# Side-chain swaps in a minibinder against a bacterial tyrosine-protein phosphatase domain

The binder covered a surface of helices, short strand segments and loops on its target, a bacterial tyrosine-protein phosphatase domain-containing protein. This surface mixed hydrophobic side chains with polar and charged ones.

Target sequence: MLTEILSGLWIGNINDSYNEDFYKDNLITIAINCTNDQSFLDLPNLKKLRVPLSINLNPESDMFLLRKSMNKIINFIHQNIESNNILLFCYNGLSISPLICAIYIIHFGNISKDNIRDILKSKNENICLDFDLSMFEL

Starting binder, 83 residues: SSREELREAIARLKERMKERREEIKELEEILQNKGLSSPEIIELFQELVELHRENREDRFEAMAAAEELDGDDFDGEDLFGDQ

In silico complex, binder last:
């Protein structure tokens, strides 16, 4: 469930996001919550970013929000990844949070979008990146 | 450790991180090439992640040393680079 995609960048589902021992053991200081209705774990000094997506992604409203917000999200990761450990979570931990990682790696890691699915699957075989990545302009 | 030793340690860490950023750029150039096999891509990406992990460790150590100096002059601007 919990998967470290890059050093200091973790993805997981909602249950993973409530695992207090994980935050302590891995020094998680930043949480990116890709749900519109689930709370953050109540920890002191946790930096929080909410991306309020619905559990059943509405192709009009949720995908529009994600497209408009993607640059802000990946820049937030980029600004913080060198000095923090980040948990990026969504409802199932296998679609939205990997998508954001994919776009981050393509944009800031200079990795071809043709290669990103193989890279992410090598980290967690259950990742389902069933999106048109060209929608999120590099 | 004296303040002089802390300043020298920070400078050494910054220099090491700068050298490692050059290695990172070389790997990124390779990974932009089309025609790589899937095992090659995965292996090279793992190397890239390891270089970034090493830079992050040096960054945390430099920040700890700077905090001991009780100064804010240690700015991470030069330490932020690639992913």
């Amino acid at each position: 469930m919990l998967t470290e995609i890059l050093s200091g960048l973790w993805i997981g589902n909602i249950n993973d996001s409530y695992n207090e021992d994980f935050y302590k053991d891995n020094l998680i200081t930043i949480a990116i919550n890709c749900t519109n209705d689930q709370s953050f774990l109540d920890l002191p000094n946790l930096k929080k970013l909410r991306v309020p997506l619905s559990i059943n992604l509405n192709p009009e409203s949720d995908m529009f929000l994600l497209r408009k917000s993607m640059n802000k999200i990946i820049n937030f990761i980029h600004q913080n990844i060198e000095s923090n450990n980040i948990l990026l979570f969504c409802y199932n931990g296998l679609s939205i949070s990997p998508l954001i990682c994919a776009i981050y790696i393509i944009h800031f890691g200079n990795i071809s979008k043709d290669n990103i699915r193989d890279i992410l699957k090598s980290k967690n075989e259950n990742i389902c990146l069933d999106f048109d990545l060209s929608m999120f302009e590099l | 450790s004296s303040r002089e030793e802390l300043r020298e340690a920070i400078a050494r860490l910054k220099e090491r991180m700068k050298e490692r950023r050059e290695e990172i750029k070389e790997l990124e150039e390779i990974l932009q090439n089309k025609g790589l096999s899937s095992p090659e891509i995965i292996e090279l990406f793992q190397e890239l992640v390891e270089l970034h992990r090493e830079n992050r460790e040096d960054r945390f150590e430099a920040m700890a040393a700077a905090e001991e100096l009780d100064g804010d002059d240690f700015d991470g601007e030069d330490l932020f680079g690639d992913q």

All structures were predicted, and each effect was inferred by comparing computed interfaces rather than by measurement. Every design was made from the incumbent, the best design up to that point. Swaps always refer to the binder, and target residues are identified as such.

## The binder's tail and helices

The first design carried F80Y in the binder's C-terminal tail, where the phenylalanine only grazed target S83. The modelled interface was essentially unchanged, and the starting binder remained the incumbent. Y80 found no lasting partner, so the added hydroxyl probably had little to act on.

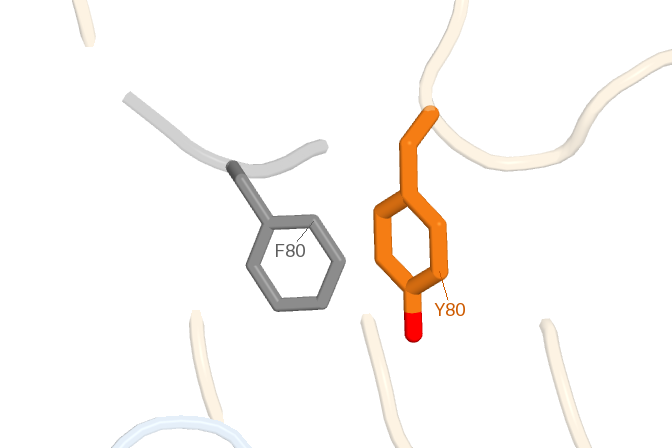
F80Y, with the old binder laid onto the new pose, the old side chain in gray and the new in orange; target residues, blue in other close-ups, were too distant to draw. Dashes in these pictures mark polar contacts in a single prediction; only those that persist from model to model count as bonds in the text.

E28K was next paired with R56V. E28, in helix 1, lay at the fringe of target F108, G109 and N110. R56, in helix 2, hydrogen-bonded to target S7 and N85 and to the target backbone at I81 and N84. The modelled interface deteriorated sharply, and the binder could no longer be placed with confidence. Valine cannot reproduce the arginine's hydrogen bonds, a plausible cause, although E28K was not tested separately.

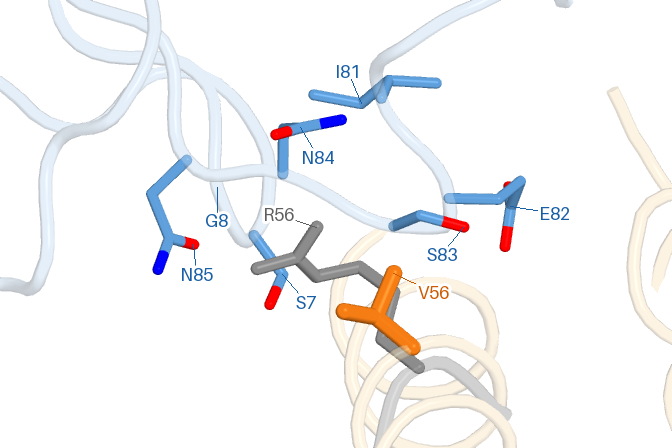
R56V, laid onto the earlier design's pose, with target S7, G8 and I81 through N85.

Another design combined Q32F, at a helix 1 residue resting against target N110, with F80Y, at the tail position that skimmed target S83. The modelled interface held steady, and neither swap was kept. F32 still leaned on target N110 and Y80 again lacked a stable contact, suggesting that neither ring added anything useful.

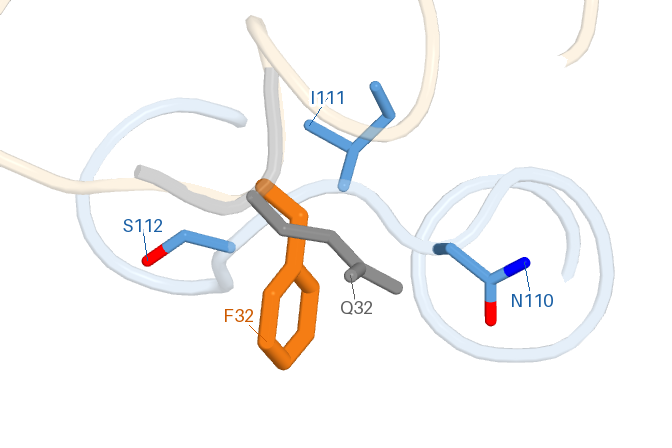
Q32F beside target N110, I111 and S112.

In helix 2, I41V shortened a side chain lying against target N115 and I119, while V49N placed an amide where valine had touched target L6. The modelled interface improved, and this design became the incumbent. V41 retained the same partners. N49 stayed against target L6 and added a hydrogen bond to the target backbone at S7, while binder R59 came to rest on target S83. The amide may have satisfied a backbone group that valine could not, but its share of the gain was not isolated.

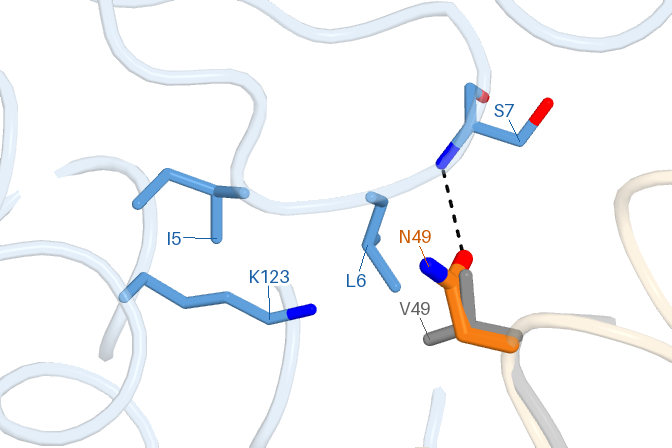
V49N among target I5, L6, S7 and K123.

I42K, R56L, F60N and M63K were then introduced together along helix 2. I42 had contacted target S122, R56 had linked target S7 to the target's I81–N85 segment, and F60 and M63 had both covered target S83. A large deterioration of the modelled interface followed, with no reliable binding pose. Removing the arginine's hydrogen bonds while making hydrophobic contacts polar probably left the helix poorly matched to the surface.

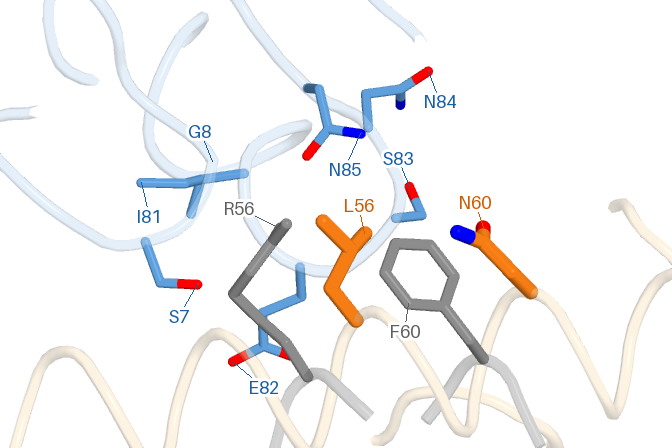
R56L and F60N with target S7, G8 and I81 through N85.

## The binder's connecting loop and the contact face of helix 2

The next design comprised Q32S, N33K, H52F and E77P. Q32 had touched target N110 and hydrogen-bonded to its backbone, and N33, in the loop between the helices, had brushed target N115. Neither H52 in helix 2 nor E77 in the tail had a steady contact. The modelled interface improved, and all four swaps were carried forward.

F52 now lay against target L6, S7 and I81, a largely hydrophobic patch likely to suit phenylalanine better than histidine. S32 remained on target N110, and the binder backbone formed hydrogen bonds from K33 to target N115 and from L31 to the backbone of target S112. P77 made no stable contact. The ring, the backbone bonds or both could have supplied the gain.

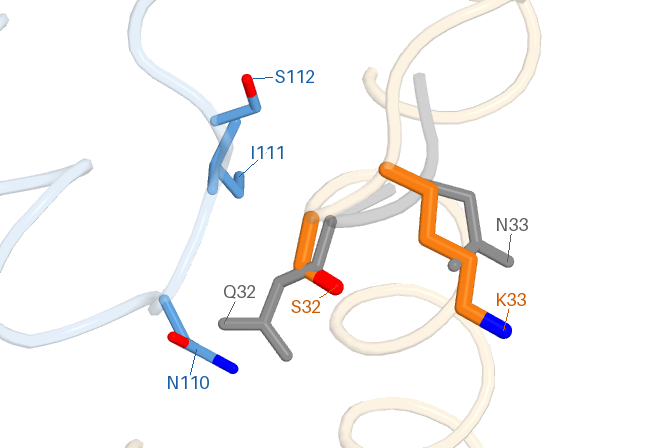
Q32S and N33K near target N110, I111 and S112.

L31F, F45M, R53K and L79G were tested as a group. L31 had rested on target I111, its backbone bonded to target S112 and N115, and F45 had sat among target L6, I105, I111, I119 and K123. R53 had contacted target S7, and L79 had just reached target E82. The modelled interface deteriorated greatly. M45 retained only target I119, F31 kept its packing but lost its backbone bonds, K53 stayed on target S7, and G79 had no steady partner. Binder K33, K34 and F52 also lost interactions with target N115, D114 and L6, respectively. An underfilled pocket and a displaced loop may both have contributed.

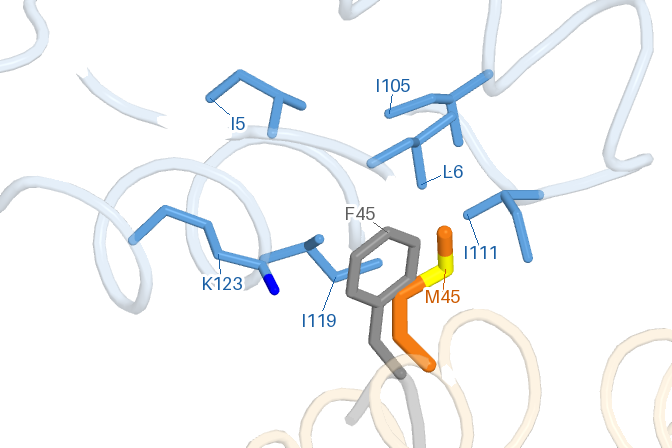
F45M amid target I5, L6, I105, I111, I119 and K123.

R56S alone replaced the arginine that bonded to target S7, I81, N84 and N85. Here the modelled interface deteriorated severely. S56 merely grazed target E82, binder F52 parted from target I81, and binder M63 from target S83. This swap isolated the importance of R56: serine was probably too short to span those polar groups and hold the neighbouring packing in place.

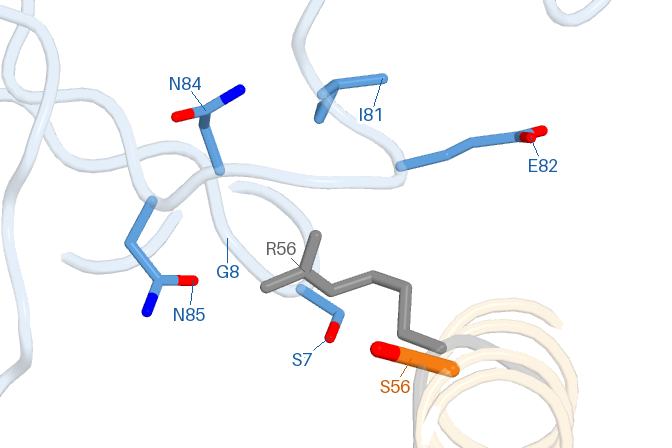
R56S with target S7, G8, I81, E82, N84 and N85.

I42V trimmed one carbon from a helix 2 side chain touching target S122. No appreciable change in the modelled interface resulted, and the incumbent stood. Valine made the same contact, so the extra carbon appeared dispensable.

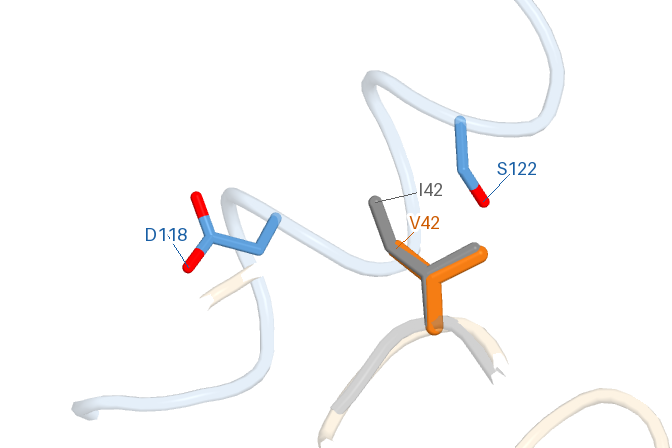
I42V next to target D118 and S122.

A further design joined S32A, S38A, R53K and R56A. S32 had rested on target N110, S38 had been marginally in touch with target D118, R53 had lain against target S7, and R56 had bridged target S7, I81, N84 and N85. The modelled interface deteriorated steeply, leaving the binder's position uncertain. Given the result for R56S, losing the arginine at 56 could have been sufficient, and the effects of the other swaps stayed unresolved.

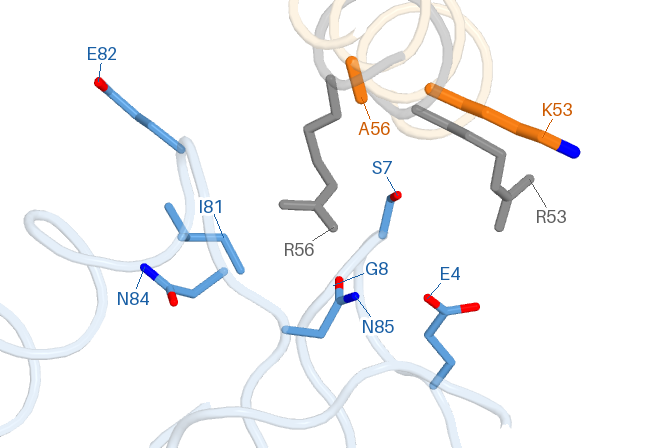
R56A and R53K, laid onto the earlier design's pose, with target E4, S7, G8, I81, E82, N84 and N85.

K33R altered the loop residue whose backbone bonded to target N115, and the accompanying R59D reversed the charge of a helix 2 residue lying on target E82. The modelled interface deteriorated. R33 lost the hydrogen bond and only skimmed target S112 and N115, while D59 scarcely met target E82. Repulsion between the carboxylates was a reasonable explanation, as was a shift in the loop.

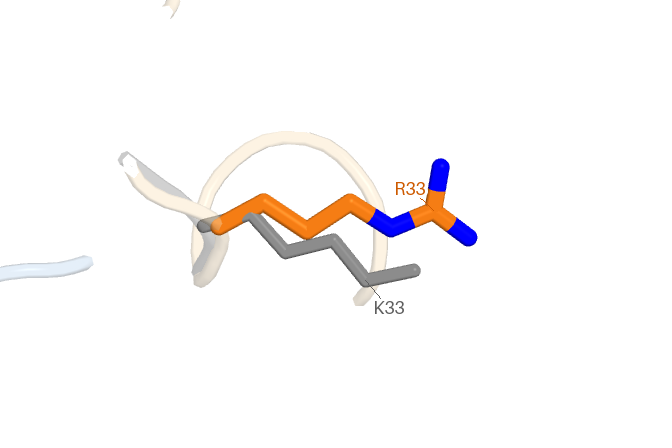
K33R, with no target residue near enough to be drawn.

## The target's hydrophobic pocket and its surroundings

F45Y added a hydroxyl to the ring seated among target L6, I105, I111, I119 and K123. With this swap the modelled interface improved, giving a new incumbent. Y45 hydrogen-bonded to the target backbone at I5 and remained against target I111, I119 and K123. The new bond apparently outweighed the loss of contact with target L6 and I105 and of the salt bridge from binder K34 to target D114.

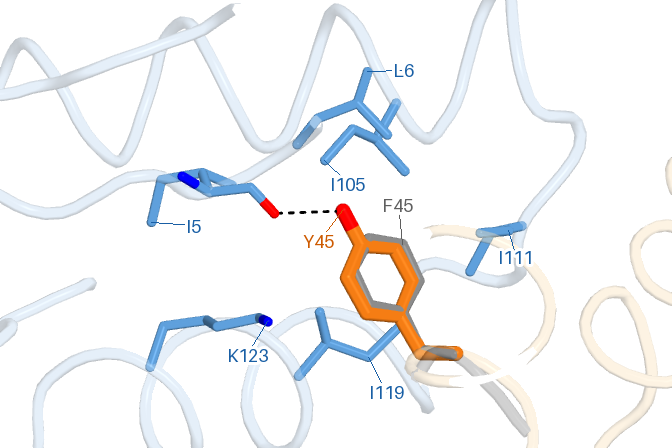
F45Y amid target I5, L6, I105, I111, I119 and K123.

L48Y was combined with D78E. L48, in helix 2, had lightly touched target I111, and D78, in the tail, had sat near the like-charged target E82. The modelled interface stayed about level, so the swaps were not retained. Y48 made fuller contact with target I111, E78 brushed target E82, and binder F80 exchanged target L6 for target H78. Small gains and losses may have cancelled.

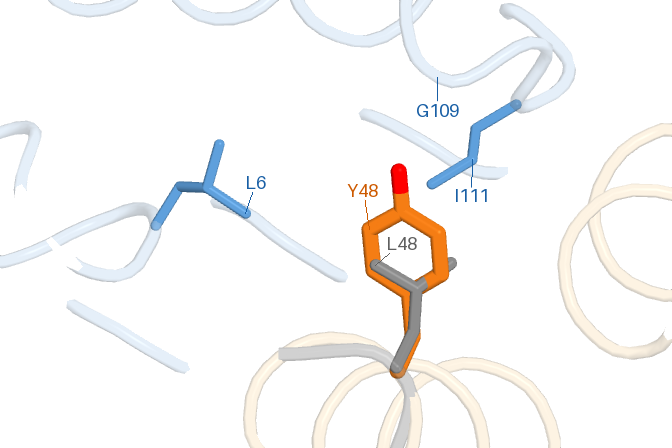
L48Y beside target L6, G109 and I111.

I42F, R53Q, R59K and F80A came next. I42 had touched target S122, R53 had touched target S7, and R59 had formed a salt bridge with target E82. In this incumbent, F80 lay against target L6, Y104, F108 and G109. The modelled interface deteriorated markedly. A80 had no lasting contact, Q53 hardly reached target S7, and K59 stayed on target E82 without the salt bridge, while F42 kept target S122. Binder Y45 gained target L6, but binder F52 lost target S7 and I81, and binder L31 its bond to target S112. Loss of the tail's ring and of the salt bridge were both candidate causes.

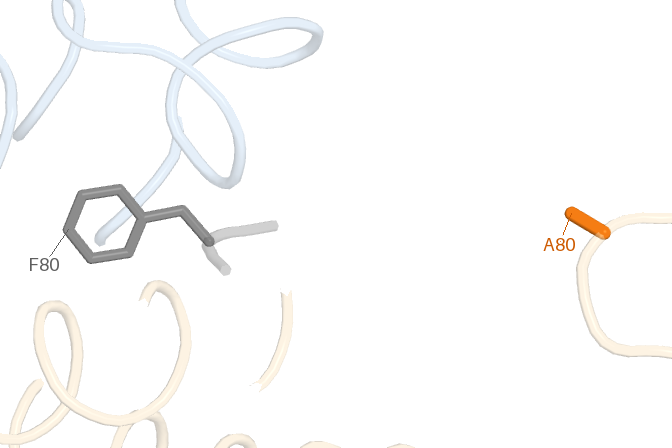
F80A, with the old binder laid onto the new pose and no target residue close enough to draw.

L36F, R59A, F60N and F80Y made up another design. L36, in the connecting loop, had grazed target N115, R59 had paired with target E82, F60 had covered target S83, and F80 had occupied the patch around target Y104 and F108. The modelled interface deteriorated heavily, and no dependable pose emerged. Weaker contact with target E82 and S83 may have been responsible. F80Y could not be excluded, because it had been tolerated only before the ring occupied that patch.

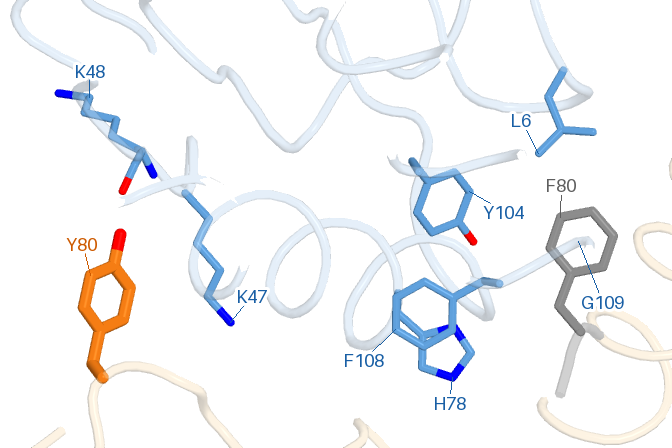
F80Y, laid onto the earlier design's pose, with target L6, K47, K48, H78, Y104, F108 and G109.

## The middle of binder helix 2

F52D put a carboxylate in place of the ring that lay on target L6, S7 and I81. The result was a severe deterioration of the modelled interface, with the binder's placement unresolved. Aspartate offered little nonpolar surface, and burying its charge against leucine and isoleucine would be expected to be costly.

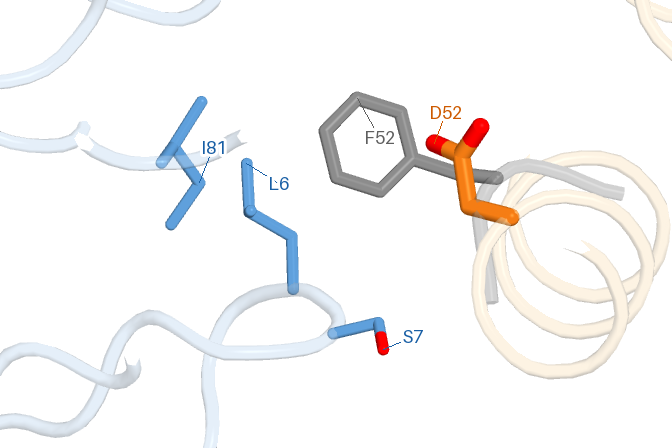
F52D with target L6, S7 and I81.

L31F was also tried with R56K. L31 had contacted target I111 and bonded through its backbone to target S112 and N115, while R56 had bonded to target S7, I81, N84 and N85. The modelled interface deteriorated substantially. K56 preserved the bonds to target I81, N84 and N85 but lost target S7. F31 again kept target I111 without its backbone bonds. Binder S32, K33 and K34 lost their interactions, although binder S38 gained a hydrogen bond to target D118. Lysine probably lacked the span of a guanidinium group, and the bulkier F31 may have dislodged the loop, but the effects were not separated.

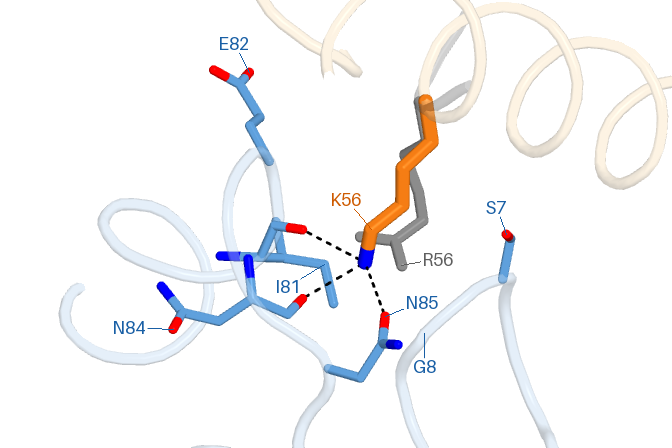
R56K with target S7, G8, I81, E82, N84 and N85.

Q46D changed a helix 2 residue that had no consistent contact with the target. The modelled interface was little altered, and the incumbent was retained. D46 formed a salt bridge with target K123, so the contacts alone did not explain the lack of gain. The cost of shedding water may have offset the attraction.

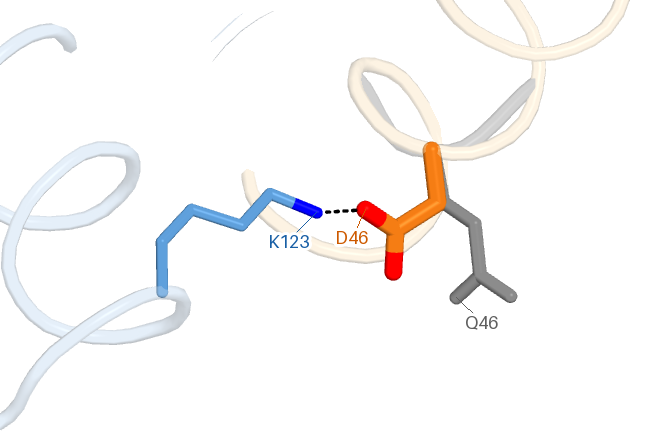
Q46D beside target K123.

## The complete interface

The best design overall carried Q32S, N33K, I41V, F45Y, V49N, H52F and E77P. Its modelled interface was greatly improved over the start and was predicted with confidence.

Final binder sequence: SSREELREAIARLKERMKERREEIKELEEILSKKGLSSPEVIELYQELNELFRENREDRFEAMAAAEELDGDDFDGPDLFGDQ

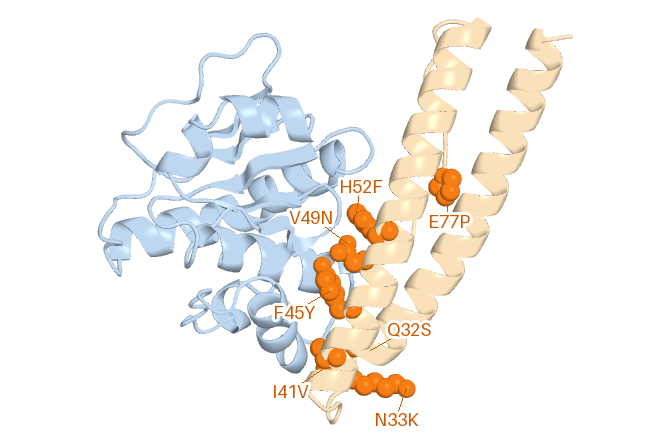
The whole final complex, with the target in pale blue, the binder in pale orange and the side chains that differ from the start as orange spheres.

The predictions favored a helix 2 that combined aromatic packing with hydrogen bonds to the target backbone. The clearest preferences, each supported by a single swap, were arginine at 56 to bridge target S7, I81, N84 and N85, phenylalanine at 52 against target L6 and I81, and tyrosine at 45 to lie on target I111 and I119 while bonding to target I5.

Grouped swaps gave more tentative support to asparagine at 49 beside target S7, arginine at 59 opposite target E82, hydrophobic residues at 60 and 63 over target S83, and phenylalanine at 80 against target Y104 and F108. They also pointed to leucine at 31, with the adjoining backbone close enough to bond to target S112 and N115. Binder position 42 accepted isoleucine or valine, and added contacts at 46 and 48 brought no clear benefit.

The predictions disfavored a negative charge at 52 and every design that replaced R56, even with lysine. They also went against combinations containing phenylalanine at 31, methionine at 45, aspartate at 59, asparagine at 60 or alanine at 80.